Q: What surface of the target does the binder cover?

A: The target is a CENP-V/GFA domain-containing protein, and the helical, 91-residue minibinder covers a largely hydrophobic patch of strands and the surrounding loops. All structures and binding effects here are computed predictions, with no experimental measurements behind them.

Q: Here is the target sequence: MATAHYHGSCQCGSVSFEVDADLDHTVICNCSRCKRLGSTLAFAPREKFTLLSGEDKLSEYLFNKHKIHHFFCSTCGIESFAYADGPDGTPMVAVNANCLDGVDPRALKSQAFDGAAA

And here is the starting binder: NFYDQFEKFVGDNERKREALRIIARLIKKLYGDDIEYGLWEFAFFARDLSKIKEEYAEIIIELAKEVEKKNDEEALKKLYKALKAKAEEEQ

Modelled complex:
């Protein structure tokens, strides 16, 4: 499956966005936050991501090494995306595929990654 | 073991899976305390490797082993850039 264009939002709709993402390469992480969120992550360059609404509704959360900026809706609590820089300094975004319109996350072929301390 | 869960990422190509296993080992060794960010880097490698023709898998394995010997982030960054560039050519 190639990169395609998606619209996504938090649960209440206040935070909305568009992204070009490749859903054949999604990831489920078992770190302490992702485990609790149940999120399925799709990664893209930030230039392929457009926040359409709800900037004033976003709350930011950082933990661990503070390299990943987690954004969640202050109204409904849903974290629909996060930002970080890639290894080459390219601004990147991870979107929660559960938040994408027309996508059944249970149908995705996600890659498990052990994010818990080993 | 830990790396077996990633075998399906690149389909049925065992040599690409071997390349991924080496890269996963490197990421864990270099970013052990920052595993959350290691996930992002691993996902980028896996995505790019999935786009690269299987005939390049042995070269990538050799490069990954050289990076493992150096055991430093700059060598891993160079491998990342090379794989990203190759994946873009293959599209």
């Amino acid at each position: 499956m190639a990169t395609a264009h998606y619209h996504g939002s938090c649960q209440c709709g206040s935070v909305s966005f568009e992204v070009d993402a490749d859903l054949d390469h999604t990831v489920i992480c078992n770190c302490s936050r992702c485990k609790r969120l149940g999120s399925t992550l799709a990664f893209a360059p930030r230039e392929k991501f457009t926040l359409l609404s709800g900037e004033d509704k976003l709350s930011e959360y950082l933990f661990n090494k503070h390299k990943i900026h987690h954004f969640f809706c202050s109204t409904c609590g849903i974290e629909s995306f996060a930002y970080a820089d890639g290894p080459d300094g390219t601004p990147m975004v991870a979107v929660n595929a559960n938040c994408l319109d027309g996508v059944d996350p249970r149908a995705l072929k996600s890659q498990a990654f052990d994010g818990a301390a080993a | 073991n830990f790396y077996d869960q990633f075998e399906k990422f690149v389909g049925d190509n065992e040599r690409k899976r071997e390349a991924l296993r080496i890269i996963a080992r490197l990421i864990k060794k270099l970013y052990g305390d920052d595993i959350e960010y290691g996930l992002w880097e691993f996902a980028f490698f896996a995505r790019d490797l999935s786009k690269i023709k299987e005939e390049y898998a042995e070269i990538i394995i050799e490069l990954a082993k050289e990076v493992e010997k150096k055991n430093d982030e700059e060598a891993l960054k160079k491998l990342y850039k090379a794989l990203k560039a190759k994946a873009e050519e293959e599209q």

What does F42M+S50A do, in the binder's helix 3?

A: The predicted effect is neutral, so the starting design remains the current lead. Binder Phe42 rested on target Phe113, and binder Ser50 hydrogen-bonded to target His25. Neither replacement keeps a steady contact, suggesting that both interactions are dispensable.

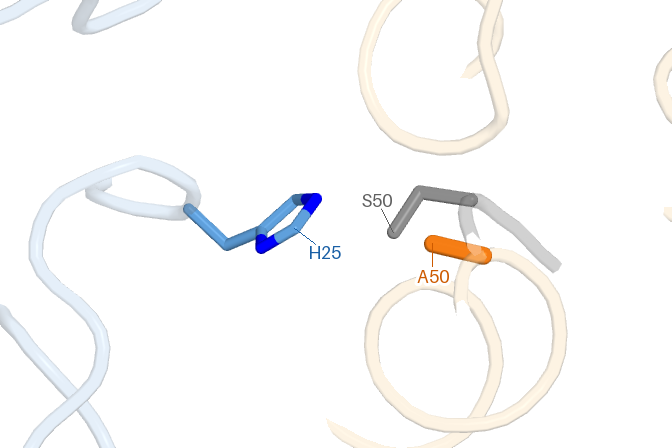
S50A beside target His25, with the old side chain gray, the new one orange and target residues blue. Each close-up shows one of several predicted models, with close polar atoms joined by dashes; the description keeps to bonds found in a majority of the models.

Q: What about F9Y+D33K+E36F?

A: This variant is expected to be a weaker binder. It has no reliable docked arrangement, so only the old contacts offer clues. Binder Phe9, in helix 1, touched target His25 and Gln111, while loop residue Asp33 only grazed the target. Binder Glu36, in helix 3, hydrogen-bonded to target His70, which phenylalanine cannot do.

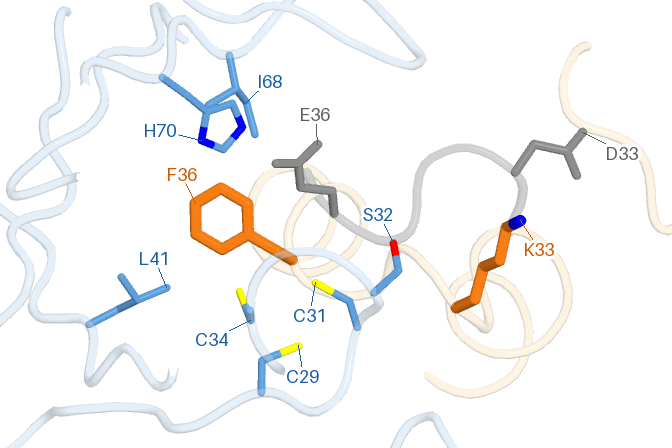
E36F and D33K with target Cys31, Ile68 and His70.

Q: And K28Y+E36N+F44R?

A: The predicted effect is negative, and the binder's placement is uncertain. Its Lys28, in helix 2, hardly met the target. Asparagine at 36 may be too short to reach target His70, and arginine puts a charge where binder Phe44 lay against hydrophobic target Phe43 and Met92.

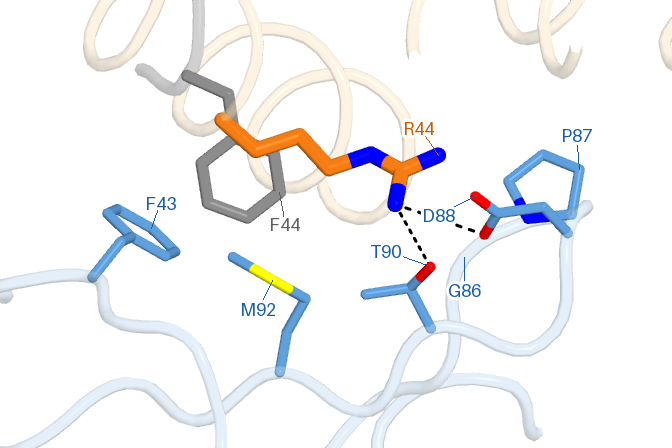
F44R near target Phe43, Pro87 and Met92.

Q: How does D34M+Y80S+K84D fare?

A: Weaker binding is expected, again without a dependable model of the complex. Binder loop residue Asp34 formed a salt bridge with target Lys67. In helix 5, Tyr80 covered target Pro87 and Asp88, and Lys84 paired with that aspartate. The swaps remove both charge pairs and a ring, and may add repulsion.

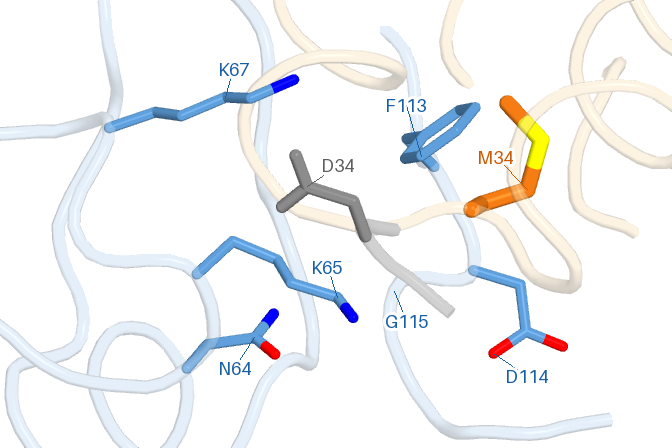
D34M near target Lys65 and Lys67, with the variant laid onto the earlier design's pose.

Q: What happens with E18R+L39Q?

A: The predicted effect is positive, and this becomes the current lead. Binder position 18, in helix 2, has no steady contact either way. In helix 3, Leu39 touched target Val27, Cys29 and Phe113. Gln39 keeps Cys29 and hydrogen-bonds to target Asn30, including its backbone, so an amide seems to suit this loop. Binder Phe2 also settles onto target Val27, Ile28 and Cys29.

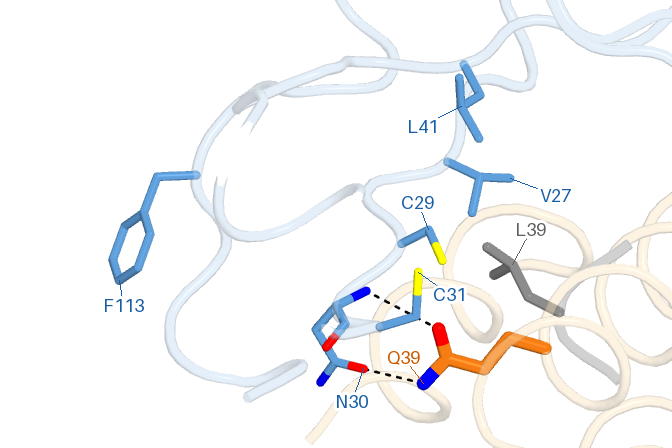
L39Q with target Val27, Cys29, Asn30 and Phe113.

Q: What does F9A+D34E do?

A: Predicted binding is about the same, and the current lead stays. Binder Ala9 gives up the contact with target His25. The longer Glu34 still hydrogen-bonds to target Asn64, now through backbone, and reaches target Ser32, possibly offsetting that loss.

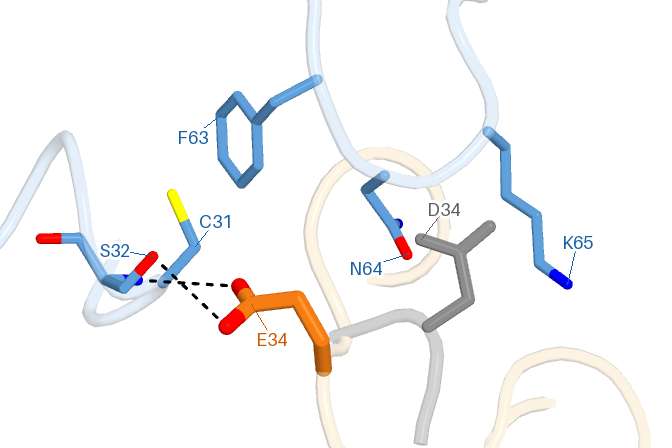
D34E beside target Ser32, Phe63 and Asn64.

Q: And Q5F+I35L+E41Q?

A: No real change is predicted, so none is kept. In binder helix 1, Gln5 hydrogen-bonded to the backbone of target Ile28. Phe5 instead leans on target Ile28, Ala112 and Phe113, and binder Phe2 loses its patch. In helix 3, Leu35 stays marginal, while Gln41 adds a bond to the backbone of target Asp85. Gains and losses may cancel.

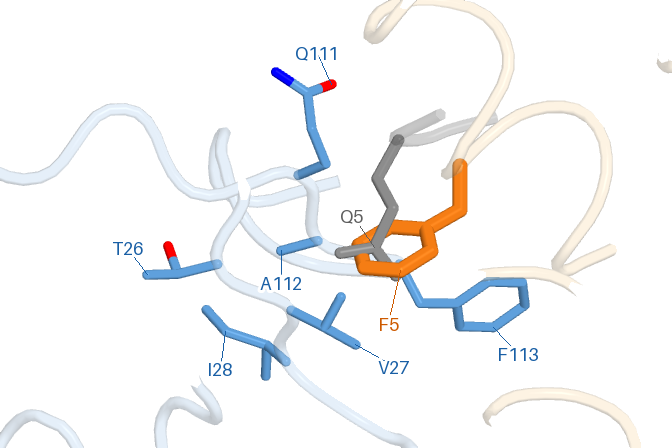
Q5F among target Val27, Ile28, Ala112 and Phe113.

Q: How about Q5I+I35L?

A: A weaker binder is expected. Binder Ile5 touches target Phe113, but cannot make glutamine's hydrogen bond, and binder Phe2 again leaves its patch. Position 35 only brushes target Asn64 before and after, so position 5 is the likelier cause.

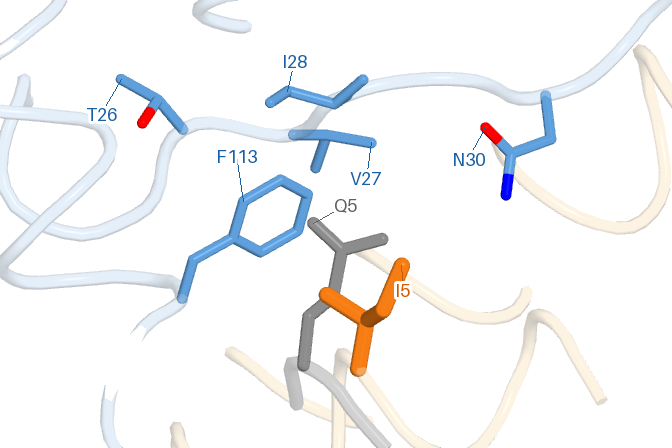
Q5I near target Val27, Ile28 and Phe113.

Q: What comes of F2I+F9I, both in helix 1?

A: The predicted effect is negative. Binder Ile2 holds none of the ring's contacts with target Val27, Ile28 and Cys29, and Ile9 scarcely reaches target His25. Binder Gln5 also loses its hydrogen bond. Isoleucine may be too short to hold this helix in place.

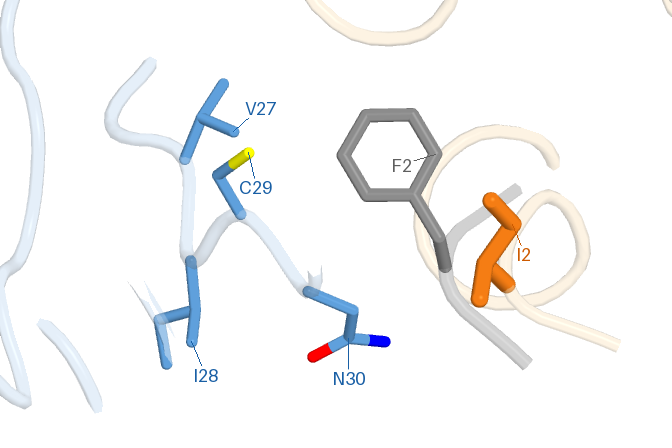
F2I beside target Val27, Ile28 and Cys29.

Q: And F9L+K77H?

A: The expected effect is neutral, leaving the current lead unchanged. Binder Leu9 keeps the contact with target His25. In helix 5, His77 hydrogen-bonds to the backbone of target Pro87, which Lys77 only skimmed. However, the binder shifts and loses hydrogen bonds elsewhere, including to target Thr90.

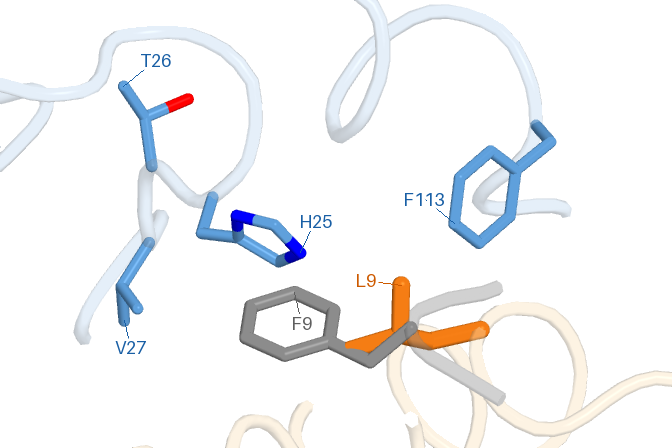
F9L next to target His25 and Val27.

Q: What does F2I+W40F do?

A: It is expected to bind more weakly. Binder Ile2 again makes no lasting contact. Binder Trp40, in helix 3, filled a hydrophobic site on the strands. The smaller Phe40 retains target Phe43, Ile68 and Ala84 but loses Leu41, Ala82 and Ala94, probably underfilling it.

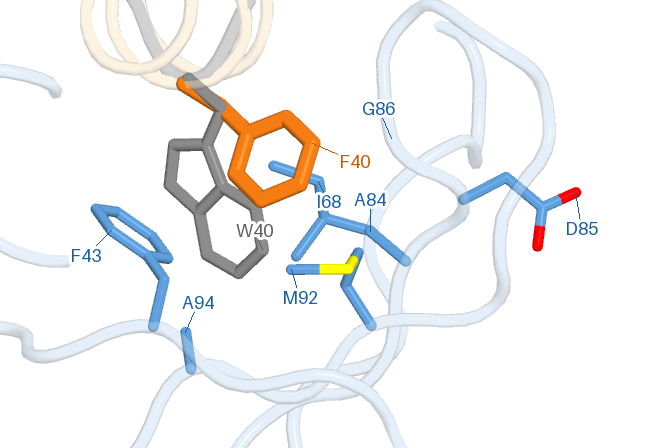
W40F with target Phe43, Ile68, Ala84 and Ala94.

Q: What about D4K+Q5F?

A: The predicted effect is negative. Binder position 4 has no steady contact with either charge. Phe5 trades target Val27 and Ile28 for Ala112, Phe113 and Asp114, and binder Phe2 loses its hold. Since Q5F also appears in a neutral variant, its partners seem to matter.

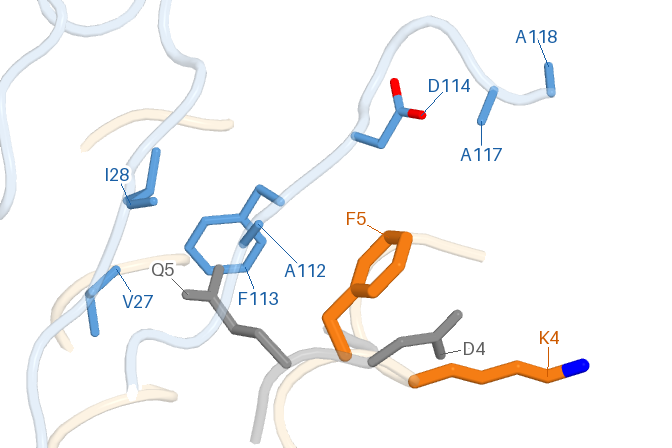
Q5F and D4K near target Ala112, Phe113 and Asp114.

Q: How does F2N+F9L+E36I fare?

A: A much weaker binder is expected, with no trustworthy placement. F9L is tolerated elsewhere, which points toward the other swaps. They remove binder Phe2's ring and the Glu36 carboxylate that bonded to target His70.

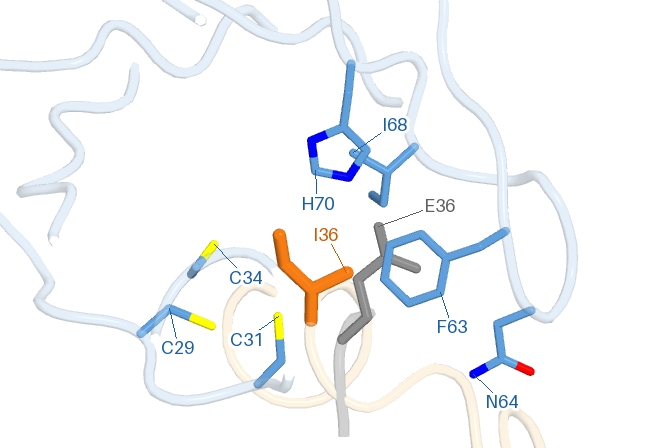
E36I among target Cys31, Phe63, Ile68 and His70.

Q: And Y31F+E41Q?

A: This is expected to be a stronger binder and becomes the current lead. Binder loop residue Tyr31 grazed target Lys67, while Phe31 has no steady contact. Binder Gln41 keeps glutamate's contact with target Pro87 and hydrogen-bonds to the backbone of target Asp85. A neutral amide can donate that bond and may suit this acidic loop better. Binder Asp33 also pairs with target Lys65.

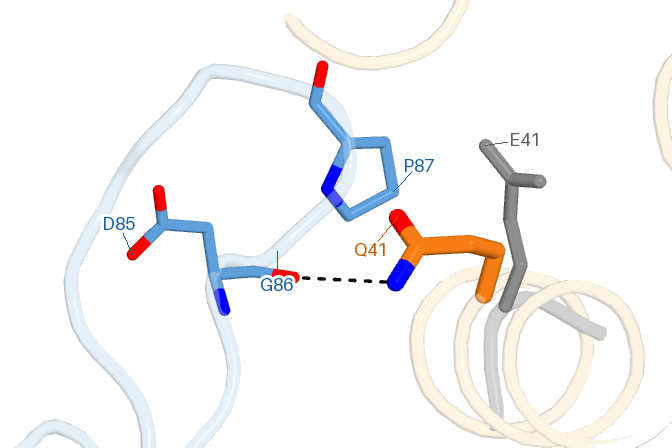
E41Q with target Asp85, Gly86 and Pro87.

Q: What does A43T+F44L+R47M do, along helix 3?

A: The predicted effect is positive, making it the current lead. Binder Thr43 adds target Val27 to alanine's contact with target Phe43. Leu44 keeps target Phe43, Pro87 and Met92, and Met47 lies against that phenylalanine where arginine bonded to its backbone. Binder Trp40 gains target Tyr83 and Met92. The hydrophobic fit may be closer, though no swap is isolated.

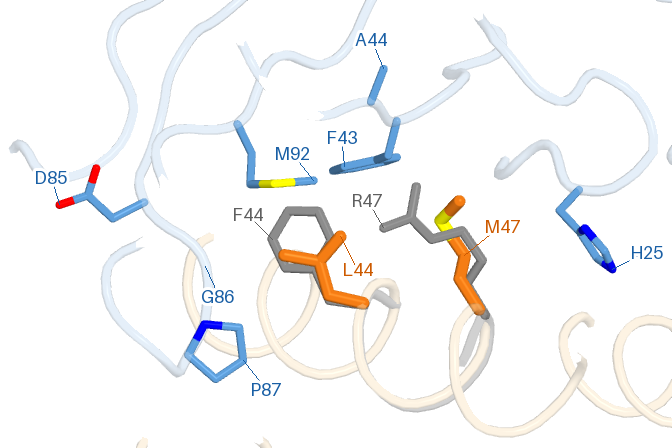
F44L and R47M around target Phe43, Pro87 and Met92.

Q: What about Q5A+G32P+L76Y?

A: Weaker binding is predicted. Binder Tyr76, in helix 5, newly touches target Pro87, while loop position 32 still has no steady contact. Ala5 loses glutamine's contacts with target Val27 and Ile28, and binder Phe2 comes away too, probably outweighing the gain.

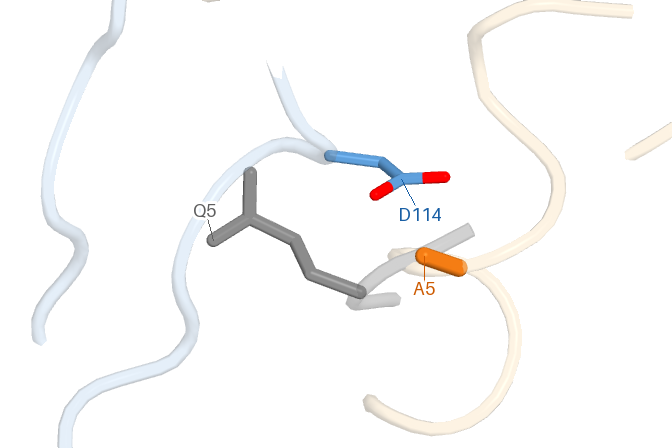
Q5A near target Asp114, with the old binder laid onto the new pose.

Q: Which design is best overall?

A: The one carrying E18R+Y31F+L39Q+E41Q+A43T+F44L+R47M. It is expected to be a far stronger binder than the start, and its interface is modelled with confidence.

Its sequence is: NFYDQFEKFVGDNERKRRALRIIARLIKKLFGDDIEYGQWQFTLFAMDLSKIKEEYAEIIIELAKEVEKKNDEEALKKLYKALKAKAEEEQ

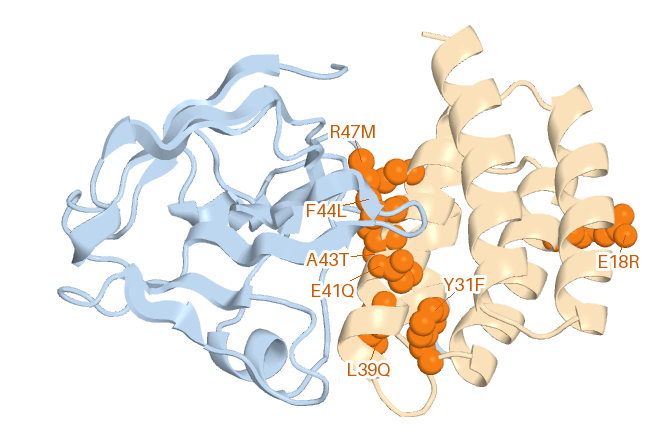
The final complex, with the target pale blue, the binder pale orange and side chains that differ from the start as orange spheres.

Q: What does this target want from a binder?

A: The predictions favor a hydrophobic center with polar edges. Binder Trp40 fills the site on the strands, with Thr43, Leu44 and Met47 around target Phe43. Binder Glu36 bonds to target His70, and glutamines at 39 and 41 suit the target's Asn30 and Asp85 loops. Binder Phe2 and Gln5 hold target residues 27 to 29 together, as every swap at 5 dislodges Phe2. Binder Asp33 and Lys84 complement target Lys65 and Asp88, while position 9 is more forgiving.

The predictions argue against shrinking the binder's Phe2 or Trp40, replacing its Glu36, or placing arginine at 44 or an acid at 84. Each of those swaps comes with others, so its individual cost remains an inference.